# Mutating a minibinder against a bacterial CMP/dCMP-type deaminase domain-containing protein

The target was a bacterial CMP/dCMP-type deaminase domain-containing protein.

Target sequence: MEQKLFQAAKVFMESRYPTGWGGVAALATESGKILISVAPETGNDALSLCMEVGACLEAHKINEKITHSLCICRESEHSNILILTPCGICQERLSYWGGDVLVAVSTAENKLLFKPLRELMPYHWSIVNGVQL

Starting binder sequence: QNFYYKVIVERDGLLLTIYAFVYDKNGRFVDYSQLFFQRNSPLLQYHKMKARREMSALYRRLLRKQNGKYADELREVADTIRDKIIEVLENQ

Predicted structure:
Amino acid sequence: MEQKLFQAAKVFMESRYPTGWGGVAALATESGKILISVAPETGNDALSLCMEVGACLEAHKINEKITHSLCICRESEHSNILILTPCGICQERLSYWGGDVLVAVSTAENKLLFKPLRELMPYHWSIVNGVQL
Amino acid sequence: QNFYYKVIVERDGLLLTIYAFVYDKNGRFVDYSQLFFQRNSPLLQYHKMKARREMSALYRRLLRKQNGKYADELREVADTIRDKIIEVLENQ
Repeated sequence: MEQKLFQAAKVFMESRYPTGWGGVAALATESGKILISVAPETGNDALSLCMEVGACLEAHKINEKITHSLCICRESEHSNILILTPCGICQERLSYWGGDVLVAVSTAENKLLFKPLRELMPYHWSIVNGVQL
Repeated sequence: QNFYYKVIVERDGLLLTIYAFVYDKNGRFVDYSQLFFQRNSPLLQYHKMKARREMSALYRRLLRKQNGKYADELREVADTIRDKIIEVLENQ
């Protein structure tokens, strides 16, 4: 699944953003579907949303569990593809599907590496209700 | 030259707000970007990446509003604004 998810995100990013900065989120569901989304480009930061939001909303709409999340970007069509750890807001959004969600993380080697979401949020506030993420 | 721009920088405590406005040669408003940054952030390279991303997006919006016309000039406008934003970030 991990390589399939990366390839789907890469192909979409190259098509959607042929020049300049591009960024894409690709989420896998339990049934093996791949949901792809991008951030809105409104120009107004008060309206900013993470790349993952569209795919998260689609997963809710089709009532499917997310199992994997990957975010990639590149500075331009001449740049290497970078793997981005989800931001704190998107980590919280993904926690709806539990701490077993595998998320692609940034590494010094820029390798394709997935980690359980719970490893990114070891002190998630749900602990006060007796729930380990 | 068919387009003009204005960059406005506002500083309020830890908040840095940068506006980019684009006008046509008749002075009519075409489009804008409003960007928030943390002033004096240790994440300068991250802020520069955001500036590049947002100016790529501005270029795409401008080009769409012009029905694909003036692509080279609009790219140059967006790139010039990007470079001015990066200069502000480097001096803040």

All structures were computed rather than measured, so every effect on binding is a prediction.

## Arginine 53 to threonine, glutamate 54 to histidine

Evaluation of this mutant gave a predicted verdict of detrimental, and the starting design remained the parent. In the binder's first helix, Thr53 kept arginine's packing against target Trp21 and added a hydrogen bond. His54 packed against target Asp45, removing a close pairing of negative charges. The hydrogen bond to target Asn44 passed from binder Tyr32 to Gln34. These mostly favorable-looking changes did not explain the decline.

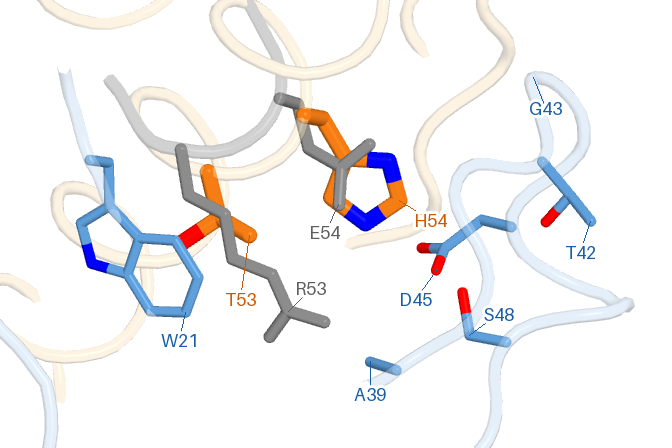
Arginine 53 to threonine and glutamate 54 to histidine near target Trp21 and Asp45, with old side chains gray, new ones orange and target residues blue. Only one of the repeated predictions is pictured each time, with dashes for its possible hydrogen bonds; the discussion ignores those that don't recur across predictions.

## Arginine 52 to tyrosine, arginine 60 to histidine, arginine 61 to asparagine

According to the model, these mutations likely diminished binding greatly, and they were discarded. No reliable complex emerged. In the parent, Arg52 and Arg60 formed salt bridges with target Glu75 and Glu41, respectively, while Arg61 hydrogen-bonded to the Glu41 backbone. Stripping three positive charges from the helix facing these acidic loops was a plausible cause.

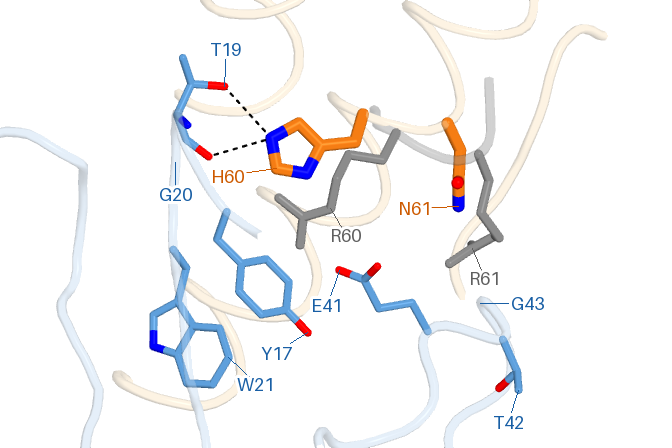
Arginine 60 to histidine and arginine 61 to asparagine near target Tyr17, Glu41 and Thr42.

## Arginine 52 to leucine, arginine 53 to serine

With Leu52 and Ser53 in place, the target was predicted to be engaged about as well as by the parent, which was retained. Leu52 exchanged the salt bridge to target Glu75 for packing against Glu75 and Trp21, and Ser53 still touched Trp21. The added packing may have offset the loss of the bridge and of binder Tyr32's hydrogen bond.

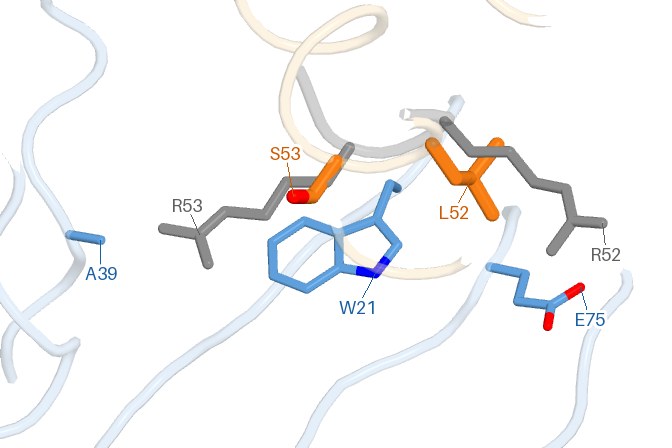
Arginine 52 to leucine and arginine 53 to serine near target Trp21 and Glu75.

## Lysine 50 to arginine, arginine 53 to glutamate, arginine 60 to glutamate

The computed verdict on this mutant was strongly detrimental, and it was dropped. It could not be placed confidently on the target. Arg50 conserved the charge that paired with target Asp45, but the other mutations reversed charges beside target Trp21 and Glu41. Glu60 would probably repel Glu41, its predecessor's partner.

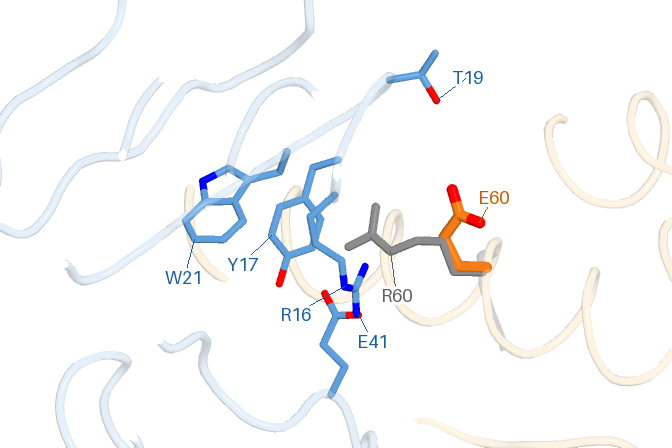
Arginine 60 to glutamate, laid onto the parent's pose, near target Arg16, Tyr17 and Glu41.

## Serine 33 to alanine, glutamine 34 to aspartate

The model indicated that these mutations in the binder's third strand likely had little effect on binding, so the parent was kept. Ala33, like serine, only grazed target Gly43. Asp34 kept the backbone pairing with Gly43, packed against target Asn44 and still hydrogen-bonded to the Asp45 backbone. Binder Tyr32 lost its bond to Asn44, while binder Glu54 no longer sat close to Asp45, changes that may have balanced.

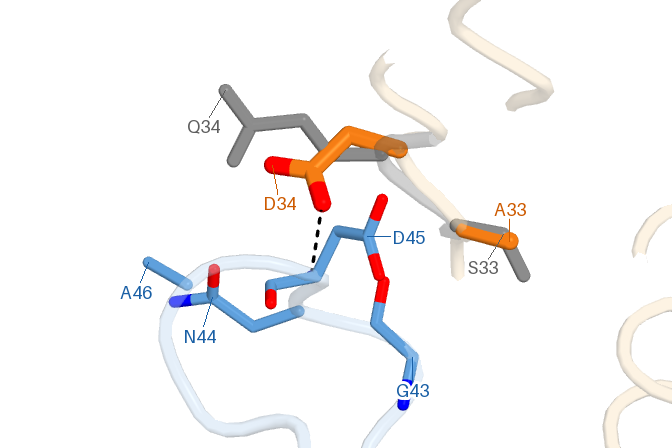
Serine 33 to alanine and glutamine 34 to aspartate beside target Gly43, Asn44 and Asp45.

## Glutamine 34 to asparagine, arginine 52 to lysine

With Asn34 and Lys52 in place, the target was predicted to be engaged better than by the parent, and this mutant became the new parent. Asn34 remained hydrogen-bonded to the backbones of target Gly43 and Asp45. Lys52 kept the salt bridge to target Glu75 and also packed against it. That closer fit may have outweighed the loss of binder Tyr32's hydrogen bond, although neither mutation was tested alone.

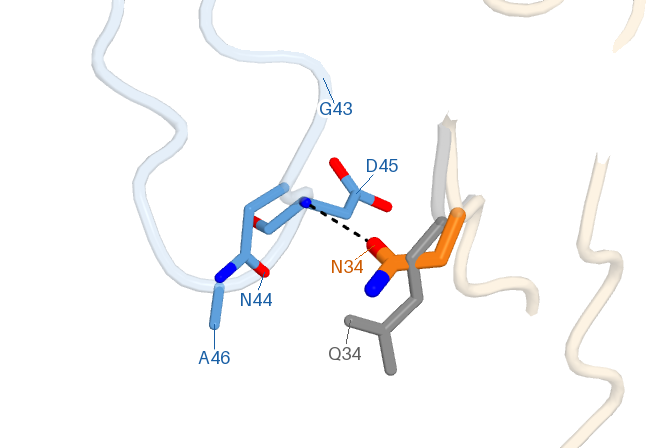
Glutamine 34 to asparagine beside target Gly43, Asn44 and Asp45.

## Serine 33 to aspartate

This mutant was assessed as detrimental to predicted binding and was not kept. Asp33 packed against target Gly43, which serine had only brushed. The extra contact may have come at the cost of placing a carboxylate beside a loop already carrying Glu41 and Asp45.

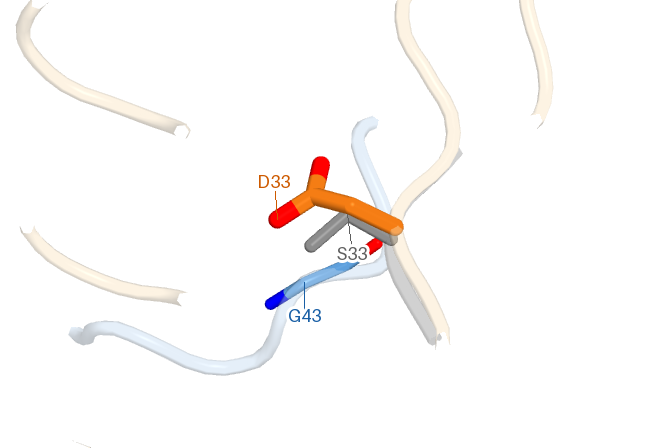
Serine 33 to aspartate beside target Gly43.

## Leucine 35 to alanine, lysine 52 to methionine, arginine 60 to glutamine

By the model's account, these mutations likely diminished binding, and the parent stood. Strand position 35 stayed marginal to the interface. Met52 packed against target Glu75 without a salt bridge. Gln60 merely grazed target Thr19, giving up arginine's bridge to Glu41, packing on Tyr17 and hydrogen bond to the Trp21 backbone. Since an uncharged residue 52 had been tolerated earlier, position 60 was the likelier cause.

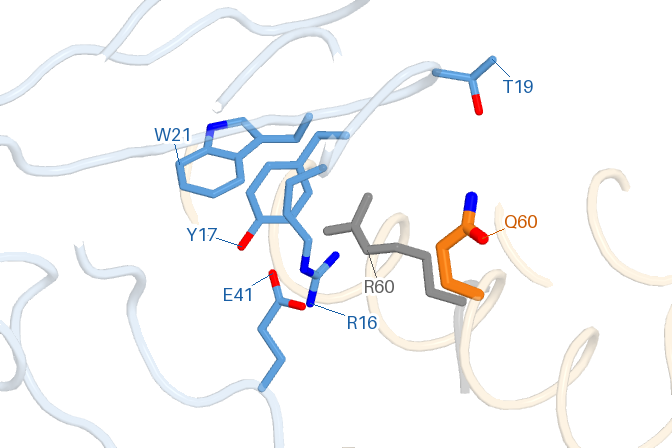
Arginine 60 to glutamine near target Tyr17, Thr19, Trp21 and Glu41.

## Serine 33 to glutamine, arginine 53 to methionine, serine 56 to leucine

With these mutations in place, predicted engagement was far worse than the parent's, and they were rejected. The model found no dependable binding arrangement. In the parent, Ser56 packed against target Trp21 and hydrogen-bonded to its backbone. Leucine lacks the hydroxyl and may have been too bulky there, though its effect could not be separated from the other two.

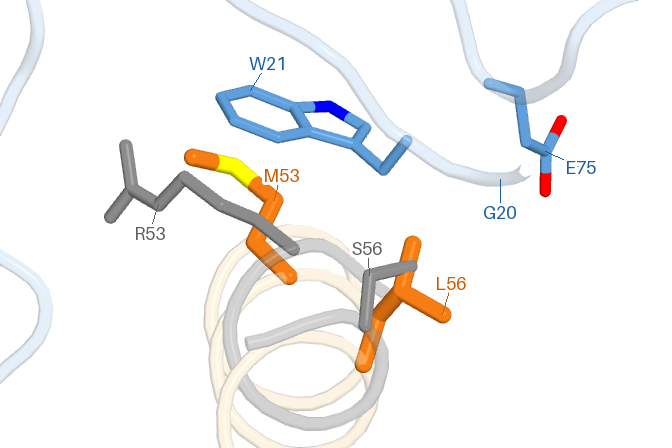
Arginine 53 to methionine and serine 56 to leucine near target Gly20 and Trp21.

## Serine 33 to glutamate, arginine 53 to lysine

The predicted verdict on this pair was detrimental, leaving the parent unchanged. Lys53 preserved the packing on target Trp21, and Glu33 packed against target Gly43. Binder Asn34 gained backbone pairing with target Asp45, while binder Arg61 lost its packing on target Thr42. The result resembled that of Asp33, again suggesting that an acid was unwelcome at position 33.

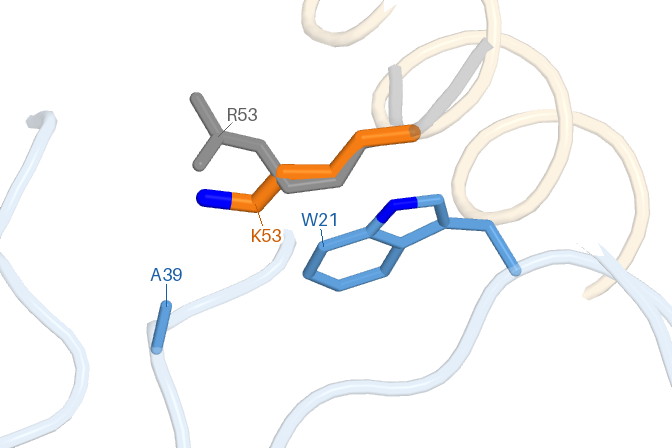
Arginine 53 to lysine near target Trp21 and Ala39.

## Asparagine 34 to glutamine, lysine 52 to arginine, arginine 60 to glutamate

The model suggested that these mutations likely weakened binding severely, and they were set aside. No trustworthy pose was obtained. The first two restored the starting residues, so this mutant differed from the starting design only by Glu60. Reversing that one charge opposite target Glu41 thus appeared sufficient to disrupt the modeled complex.

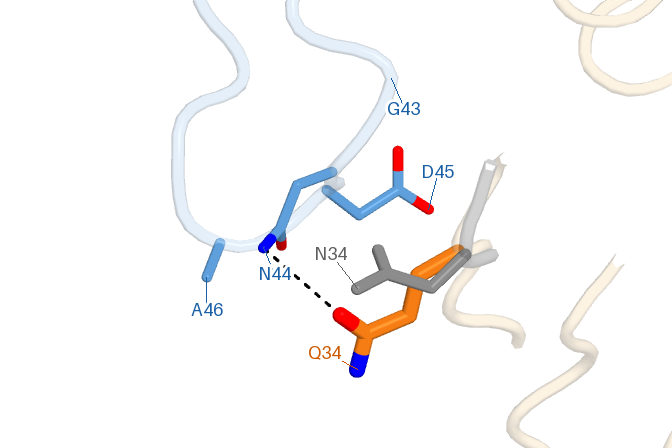
Asparagine 34 to glutamine beside target Gly43, Asn44 and Asp45.

## Glutamate 54 to phenylalanine

With Phe54 in place, the target was predicted to be engaged better than by the parent, and the mutation was carried forward. Glu54 had held a negative charge close to target Asp45, whereas the neutral ring packed against that residue. Binder Ser33 gained packing on target Gly43 and binder Asn34 gained backbone pairing with Asp45, although Arg61 lost its packing on target Thr42. Replacing repulsion with packing probably explained the gain. His54 had done something similar without benefit, but its effect was confounded by Thr53.

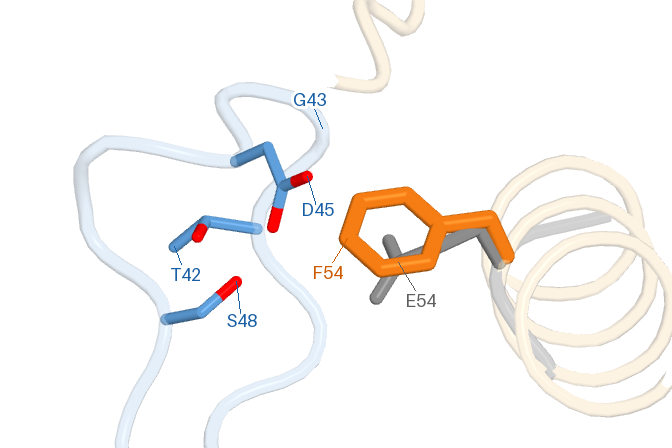
Glutamate 54 to phenylalanine near target Gly43, Asp45 and Ser48.

## Asparagine 34 to serine, lysine 50 to arginine, arginine 60 to serine

This mutant was computed to be strongly detrimental and was discarded. Ser34 retained the backbone pairing and hydrogen-bonded to target Asn44, and Arg50 kept the salt bridge to target Asp45. Ser60, however, scarcely reached target Glu41 and lost arginine's contacts with Tyr17, Thr19 and Trp21, making it the most likely cause.

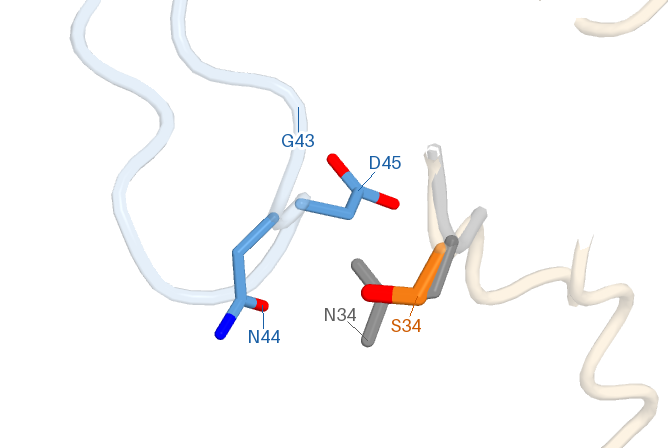
Asparagine 34 to serine beside target Gly43, Asn44 and Asp45.

## Asparagine 34 to lysine, lysine 52 to histidine, arginine 61 to tyrosine

In the model, these mutations likely diminished binding, and none was retained. Lys34 kept the backbone pairing but lost an additional hydrogen bond to target Asp45. His52 replaced the salt bridge to target Glu75 with a hydrogen bond, and Tyr61 traded a bond to the target Glu41 backbone for packing on Gly43. New packing by binder Met49 on target Trp21 and Glu75 apparently did not compensate.

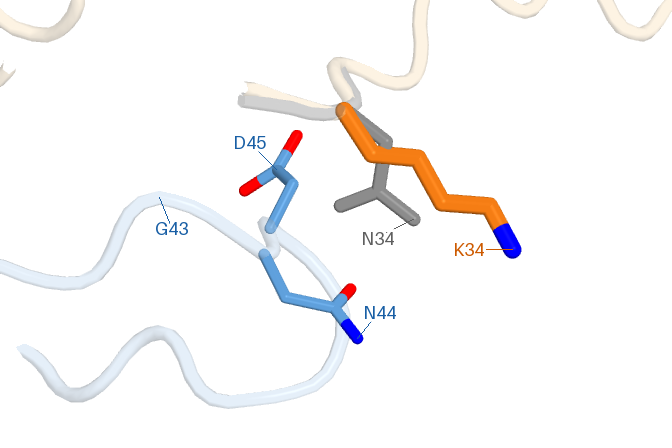
Asparagine 34 to lysine beside target Gly43, Asn44 and Asp45.

## Histidine 47 to aspartate

With Asp47 in place, predicted engagement was about equal to that of the parent, which was retained. Neither residue at this helix position made a persistent target contact, which probably explained why the added charge mattered little.

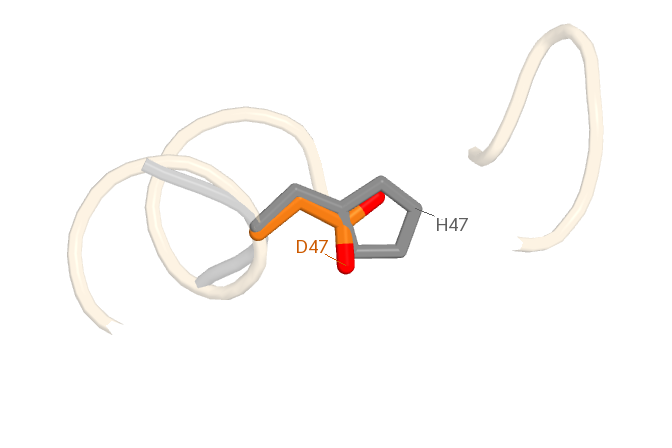
Histidine 47 to aspartate, with no target residue close enough to be drawn.

## Methionine 49 to isoleucine, lysine 52 to tyrosine, phenylalanine 54 to asparagine

The predicted verdict on this mutant was strongly detrimental, and it was dropped. Ile49 only skimmed target Trp21, and Tyr52 packed against target Glu75 without a salt bridge. Asn54 made no lasting contact, and the binder's strand lost packing on target Gly43 and Asn44 and backbone pairing with Asp45. This largely undid the gains seen with Phe54, suggesting that the ring had supported the strand's fit.

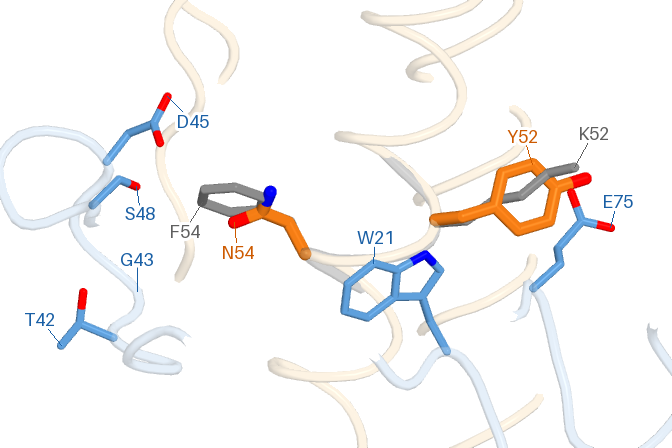
Lysine 52 to tyrosine and phenylalanine 54 to asparagine near target Trp21, Asp45 and Glu75.

## Asparagine 34 to leucine, histidine 47 to aspartate, arginine 64 to proline

According to the model, these mutations likely enhanced binding, and all were adopted. Leu34 kept the backbone pairing with target Gly43 and Asp45 and the packing on Asn44, but lost asparagine's additional hydrogen bond. Binder Met49 gained packing on target Glu75, while Ser33 lost its packing on Gly43. Helix positions 47 and 64 had no stable target contact before or after. Asp47 alone had been neutral, pointing to Leu34 or Pro64, but the contacts did not clearly explain the gain.

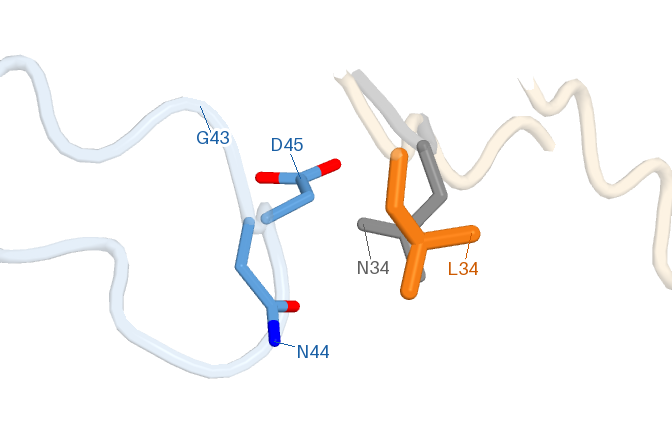
Asparagine 34 to leucine beside target Gly43, Asn44 and Asp45.

## Final design and target preferences

The best design carried Leu34, Asp47, Lys52, Phe54 and Pro64. Its interface was modeled with confidence, and it was predicted to bind far better than the starting design.

Final binder sequence: QNFYYKVIVERDGLLLTIYAFVYDKNGRFVDYSLLFFQRNSPLLQYDKMKAKRFMSALYRRLLPKQNGKYADELREVADTIRDKIIEVLENQ

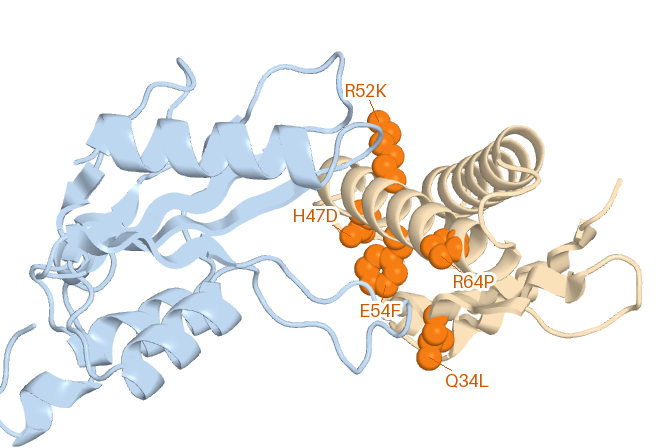
The final complex, with the target pale blue, the binder pale orange and side chains differing from the start shown as orange spheres.

The predictions favored a binder that paired a strand with the target's Gly43 to Asp45 loop and presented a positively charged helix to the nearby acids. Binder Leu34 and Phe36 supplied backbone hydrogen bonds, so position 34 tolerated varied side chains. Arg60 appeared the least replaceable residue, its long cationic side chain reaching target Tyr17, Thr19, Trp21 and Glu41 despite nearby Arg16. Binder Lys50 and Lys52 paired with target Asp45 and Glu75, and Arg61 bonded to the Glu41 backbone.

The favored packing came from a neutral aromatic ring at binder position 54 against target Gly43 and Asp45, and from Met49, Arg53 and the small, hydrogen-bonding Ser56 around target Trp21. The predictions argued against acids at binder positions 33, 54 and 60 and against shortening Arg60. Less certainly, they also disfavored a bulky residue at 56 or a small polar one at 54.